The target is ATP synthase subunit delta from a Dehalococcoidia bacterium.

Target sequence: MDCRGTRRSRRENMPRYPSARRYAQAVFQIALEHDSLDMWVEDLQTLADLLEDSEVAAFLDAPQVPEAKKLETIQQLVGESVSTLAANLVALLATKNMTLLMPGILEQFTVMVDRHRGIEWADVTTAVPLDDAQQNEVSRLLSGIVGSEVSLRTYVEPELIGGIVARLNDRVIDGSVRSKLRNMHRQVVEQIG

Starting minibinder sequence: MDTREFYELLRELLSDEEIRELEAEGPDSIEIAMLKAELMYIFNANIKTYEEAAAAFVEARRR

This is the structural model for those sequences.
Amino acid sequence: MDCRGTRRSRRENMPRYPSARRYAQAVFQIALEHDSLDMWVEDLQTLADLLEDSEVAAFLDAPQVPEAKKLETIQQLVGESVSTLAANLVALLATKNMTLLMPGILEQFTVMVDRHRGIEWADVTTAVPLDDAQQNEVSRLLSGIVGSEVSLRTYVEPELIGGIVARLNDRVIDGSVRSKLRNMHRQVVEQIG
Amino acid sequence: MDTREFYELLRELLSDEEIRELEAEGPDSIEIAMLKAELMYIFNANIKTYEEAAAAFVEARRR
């Protein structure tokens, strides 16, 4: 029962610093206080797009690059494109060598904004891609269960047994929902066939 | 700066009751407060230290 922690320290490829969720929570509070949610969505998207450039990300996250050079570079790259506070965010991450968190921050922030606006998110995994009609039906089913509008993020896993799995927020959808989703998928096949 | 260092700065600036109110906001409230102070204040031209950033956070909270 007492597993030695020393072996687990060698297996840690996971971050030990504030998660993207914590940064997103801080930004979300600021955005609410300043009534600037839409601006922050745009600014975070701009920053995430910038950091898709692997050379930019590598430079900003390099411990050997002086902090002053990182800050100067950030100002040149985005100082006219995003708000002062958004530039501060990427600057702060660069001083901690963690700008690679930016896509996760955007993702978490977007979920928080949507929830604030009455929109819940569901992750739906299927063996084959859902067409638009199927996505609408899944969204309607989940909306009825949750009591609010549901947006979908879809994934395809060809090896998936059962054809469809849904996860809503932090909850795994129970078997009764899975049965309803399976019935819906079967009805589509019978309609075609 | 880490969450413990920031907490100690807050203890110098806030009463025990104010600290408890902040902690009651949630299990991660101190860490979130630290990140907000860093984002809003540490790069401000008139604020040069984490101590000054913490003071700015406290002043804004009391409004």

All structures and outcomes here came from computational prediction, and no binding was measured.

## Trial 1: positions 36 and 43

K36→W and F43→S, both in the binder's third helix, were together predicted to weaken binding. K36 had made a hydrogen bond to target Q29 and a salt bridge to E33; tryptophan kept only a hydrogen bond to E33 and some packing. F43 had rested against target L71, N88, A91 and L92, whereas serine just grazed N88. Either loss could have mattered, and the starting design remained the current lead.

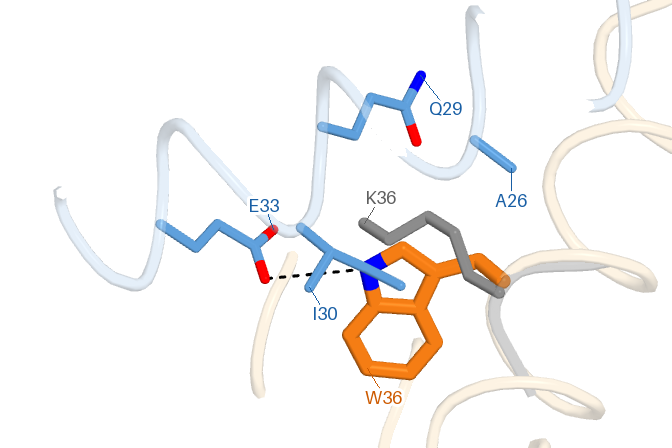
K36→W beside target A26, Q29, I30 and E33, with the old side chain gray, the new one orange and target residues blue. Dashes in these pictures mark polar contacts in a single prediction; the text follows the consensus of the predictions, so the two can differ.

## Trial 2: positions 32 and 38

With I32→V and E38→I, also in helix 3, computed binding went down. Valine still met target Q25 and A26, though with less bulk. Isoleucine kept the contact with target L92 but, being uncharged, gave up the salt bridge to K96. The pair was dropped.

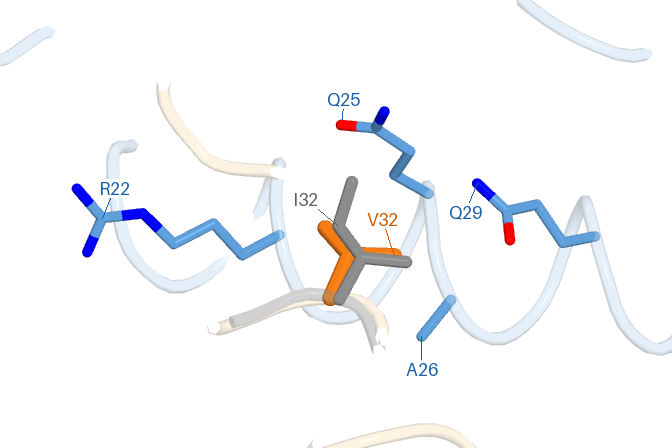
I32→V with target R22, Q25, A26 and Q29.

## Trial 3: positions 35 and 36

L35→Q with K36→Y ranked far worse, and the binder could no longer be placed reliably. L35 had lain against target R22, Y23 and A26. A polar amide may suit that sheltered spot poorly, although the loss of K36's charge could also have contributed.

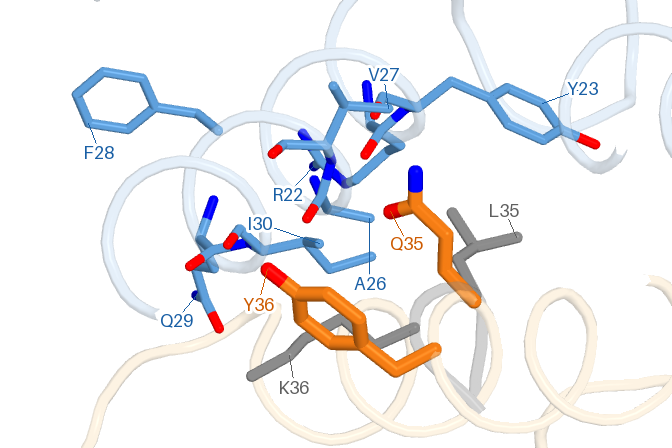
L35→Q and K36→Y laid onto the earlier pose, near target R22, Y23, A26, Q29 and I30.

## Trial 4: position 39

L39→I was predicted to strengthen binding and became the current lead. This helix 3 residue kept its hydrophobic contacts with target I30 and L89 and its backbone hydrogen bond to N88, while losing touch with L92. The contacts alone did not explain the gain; isoleucine, which branches nearer the backbone, may simply have fitted better.

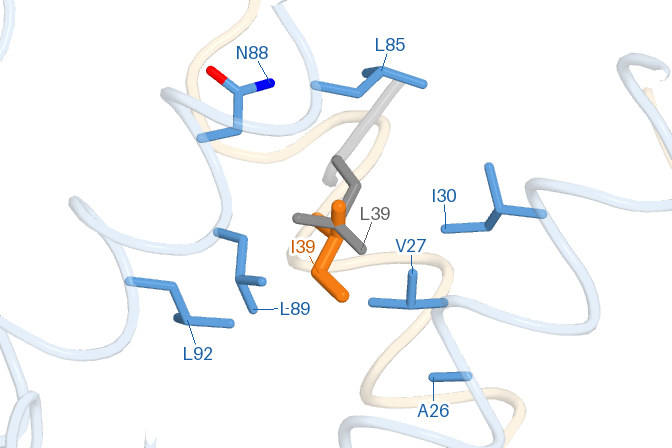
L39→I among target I30, L85, N88, L89 and L92.

## Trial 5: position 40

M40→A left computed binding about level and was not kept. Methionine, in helix 3, had leaned on target I30, while alanine only brushed I30 and L85. Binder L35 and F43 also shed some contacts. The long side chain apparently contributed little.

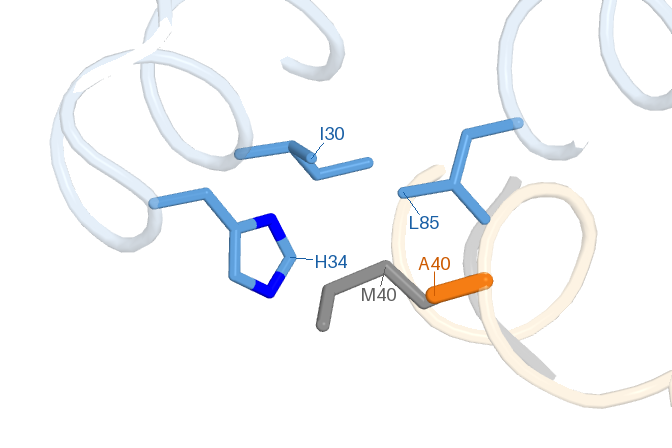
M40→A near target I30, H34 and L85.

## Trial 6: position 32

I32→Y came out far behind in the prediction, with no dependable binding arrangement. Isoleucine had sat against target Q25 and A26. Alanine's tiny side chain lets a partner helix approach closely, so a tyrosine ring probably had too little room.

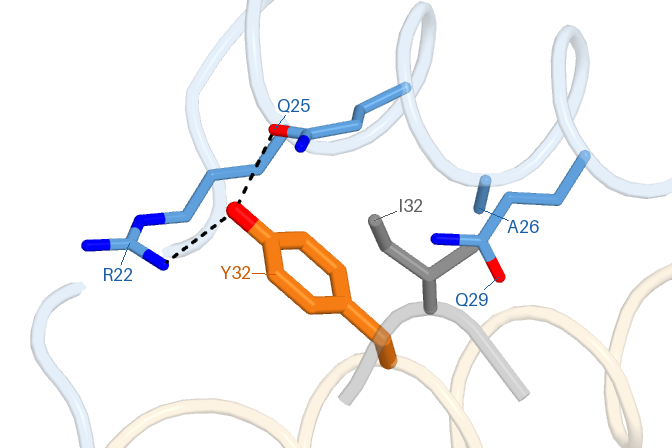
I32→Y facing target R22, Q25, A26 and Q29.

## Trial 7: positions 36 and 43

K36→Y with F43→D ranked about the same as the current lead, which stayed. Tyrosine lay along target Q29, I30 and E33, replacing the salt bridge to E33 with a hydrogen bond. Aspartate hardly reached N88. The binder shifted, bringing its M40 against target H34 and L85, which perhaps offset the missing phenylalanine. Neither original side chain seemed indispensable.

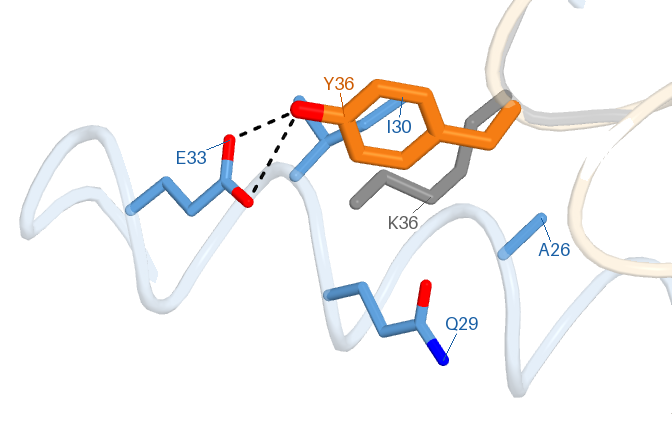
K36→Y alongside target A26, Q29, I30 and E33.

## Trial 8: position 9

Computed binding fell with L9→K. Neither residue at this position in the binder's first helix made lasting contact with the target, so the interface offered no explanation. Replacing a hydrophobic side chain with a charged one may have disturbed the binder's own fold.

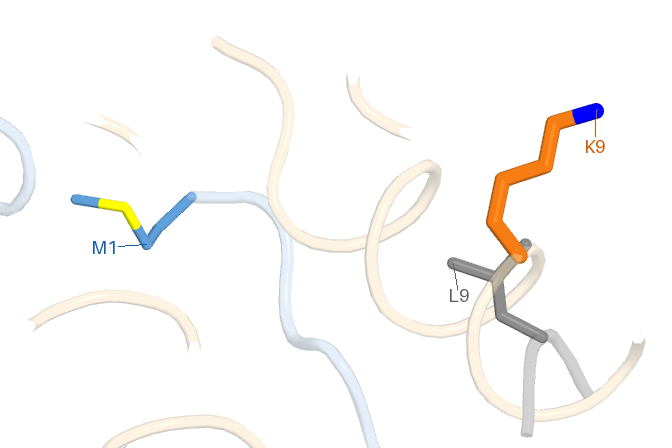
L9→K in the binder, with target M1.

## Trial 9: position 39

I39→Y ranked far worse and left the binder's placement uncertain. Isoleucine had nestled between target I30 and L89. That hydrophobic recess was probably too tight for a large ring with a polar tip.

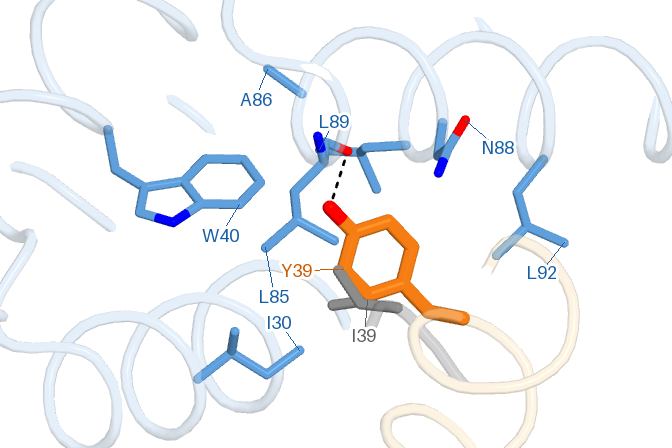
I39→Y among target I30, L85, N88, L89 and L92.

## Trial 10: positions 39 and 50

I39→V with Y50→E made little difference to predicted binding and was not carried forward. Valine held on to target I30 and the backbone hydrogen bond to N88 but fell short of L89. Binder position 50, in helix 4, stayed off the interface. A smaller aliphatic residue thus seemed acceptable at 39.

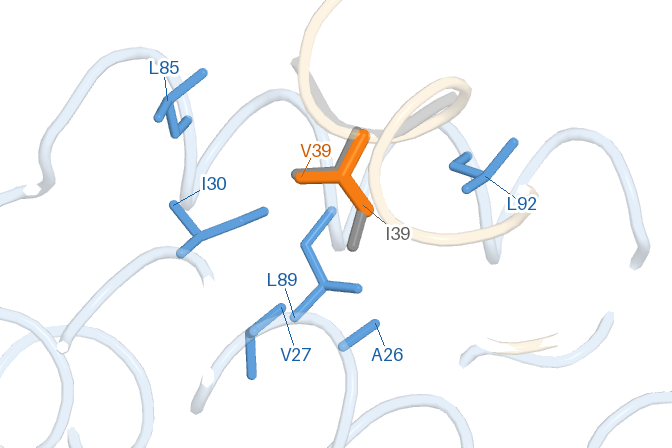
I39→V near target A26, V27, I30, L85, L89 and L92.

## Trial 11: position 43

F43→V came out roughly even with the current lead and was set aside. Valine lost target L71 but still touched N88, A91 and L92, and added a backbone hydrogen bond to N88. This patch did not appear to need an aromatic ring.

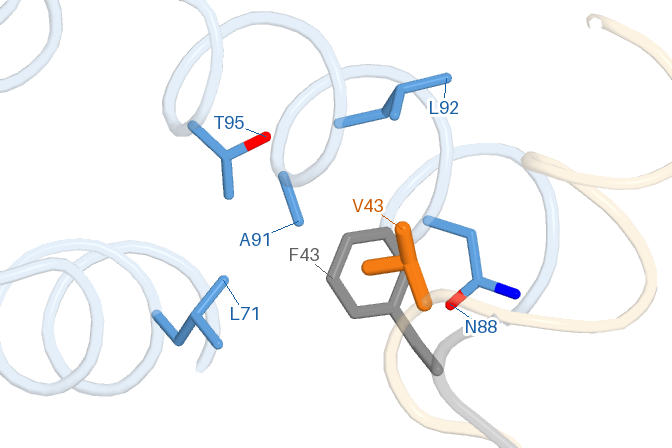
F43→V with target L71, N88, A91, L92 and T95.

## Trial 12: positions 9 and 49

L9→R and T49→P were together predicted to weaken binding. Neither binder position engaged the target consistently, before or after. A charge at 9 again accompanied a decline, as in trial 8, although proline could also have strained the loop at 49.

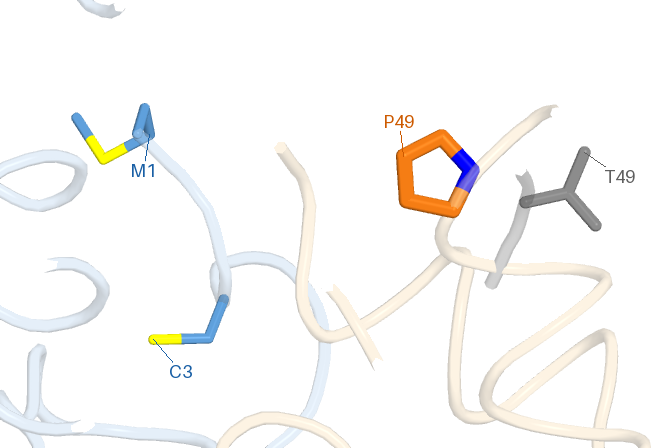
T49→P in the binder, with target M1 and C3.

## Trial 13: position 32

I32→V, this time alone, sent computed binding sharply down. Valine still touched target Q25 and A26, but nearby binder L35 lost P18 and A26. The contacts hardly accounted for so large a drop. With tyrosine also faring badly, the site appeared to demand a close match in size.

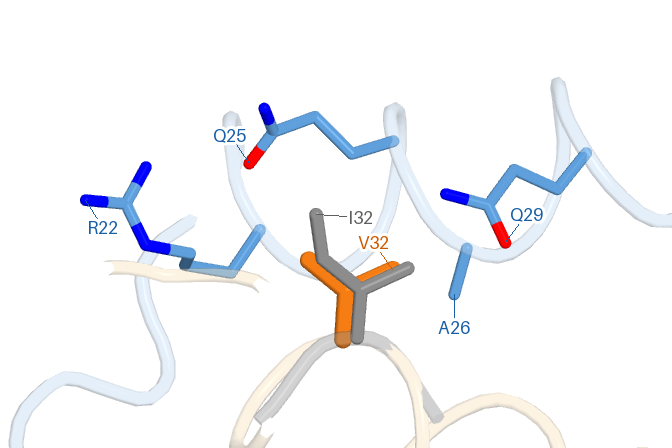
I32→V opposite target R22, Q25, A26 and Q29.

## Trial 14: positions 38 and 51

E38→I with E51→S ranked about level, so the current lead stood. Isoleucine again kept target L92 and lost the salt bridge to K96, while binder I39 gained L85 and L92. Position 51, in helix 4, had no lasting target contact. The salt bridge looked dispensable, which pointed to I32→V as the likelier cause of trial 2's decline.

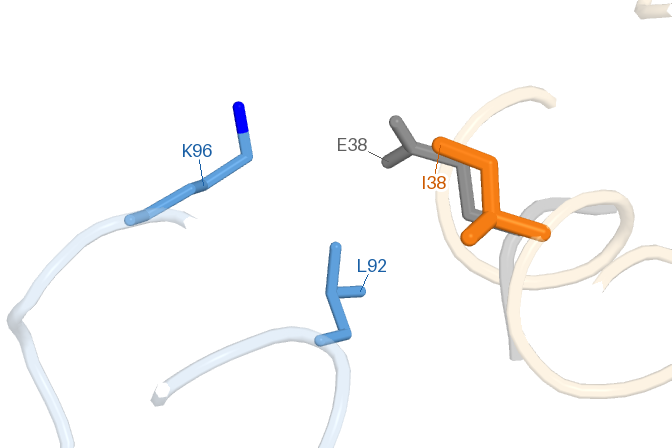
E38→I beside target L92 and K96.

## Trial 15: position 43

Predicted binding was essentially unchanged by F43→W, which was not kept. The larger ring retained target L71, N88 and L92, left A91, and reached E67 and T95. The wider reach brought no clear benefit, consistent with a permissive site at the edge of the interface.

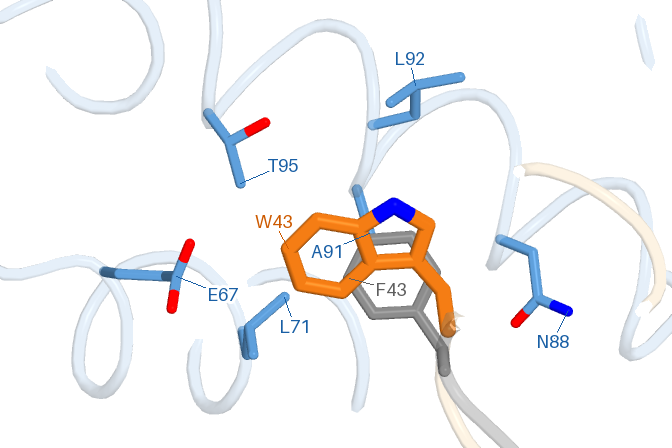
F43→W with target E67, L71, N88, A91, L92 and T95.

## Trial 16: positions 28 and 39

D28→E with I39→Q came out far behind, and the prediction gave no trustworthy complex. D28, in the loop before helix 3, had formed a salt bridge with target R22. Glutamate preserved the charge, so the likelier cause was polar glutamine between target I30 and L89, though neither change was tried alone.

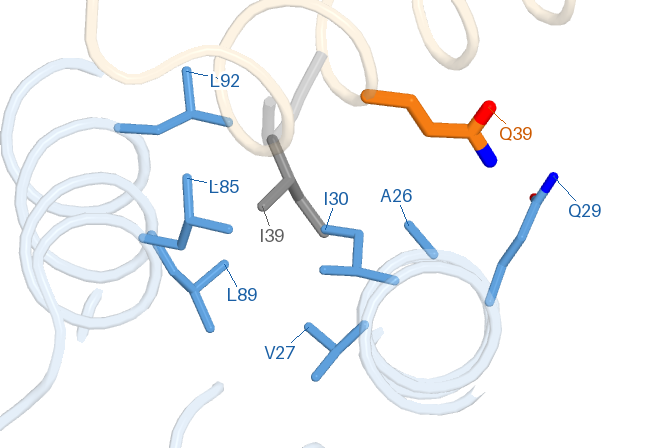
I39→Q among target A26, V27, Q29, I30, L85, L89 and L92.

## Trial 17: positions 40 and 45

M40→L with A45→G raised computed binding, and both entered the current lead. Leucine kept target I30 and added L85, while binder F43 gained T95. Position 45, in the following loop, stayed clear of the target. Better hydrophobic packing was a plausible cause, but glycine's flexibility might also have helped.

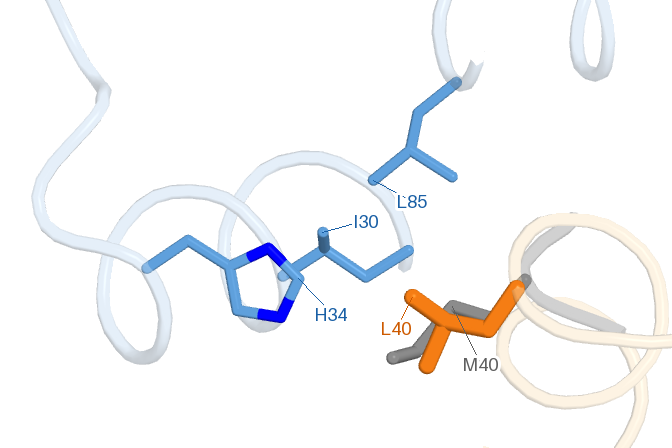
M40→L near target I30, H34 and L85.

## Trial 18: positions 14 and 35

L14→M with L35→I ranked better, and both were kept. Isoleucine met the same target residues as leucine, R22, Y23 and A26, and binder I32 gained contact with R22. Loop position 14 had no lasting target contact. Helix 3 may have seated more snugly, but the credit could not be assigned to either change.

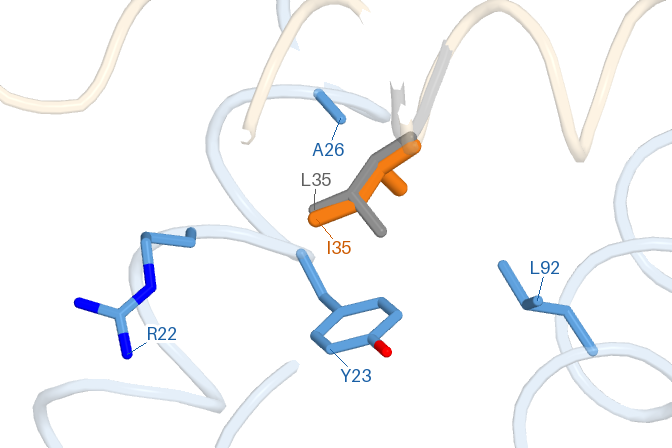
L35→I with target R22, Y23, A26 and L92.

## What the target wants

The best design carried L14→M, L35→I, L39→I, M40→L and A45→G. It ranked far better than the start, with a confidently predicted interface.

Final sequence: MDTREFYELLRELMSDEEIRELEAEGPDSIEIAMIKAEILYIFNGNIKTYEEAAAAFVEARRR

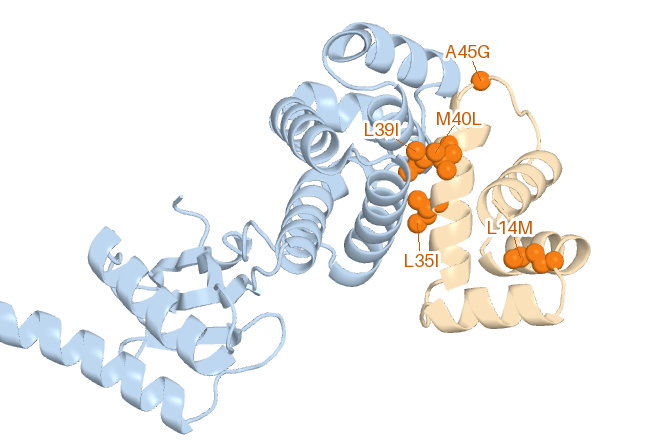
The final complex, with the target pale blue, the binder pale orange and side chains that differ from the start as orange spheres.

The predictions favored a helix presenting medium-sized aliphatic side chains to the target's helices. Binder positions 32, 35 and 39 appeared to carry the interface: isoleucine at 32 against target Q25 and A26, isoleucine or leucine at 35 against R22, Y23 and A26, and isoleucine, or perhaps valine, at 39 near I30 and L89. Leucine at 40 extended this surface over target I30 and L85.

Polar contacts framed that core. Binder D28 and E31 paired with target R22, K36 with Q29 and E33, and N44 with N88, although their individual worth was never isolated. Position 43 accepted valine, phenylalanine or tryptophan, and position 38 did not seem to need its charge.

The predictions argued against tyrosine at 32 or 39, valine at 32 and, less certainly, glutamine at 35 or 39. They also favored keeping binder L9 over a positively charged replacement, even though it lay outside the interface.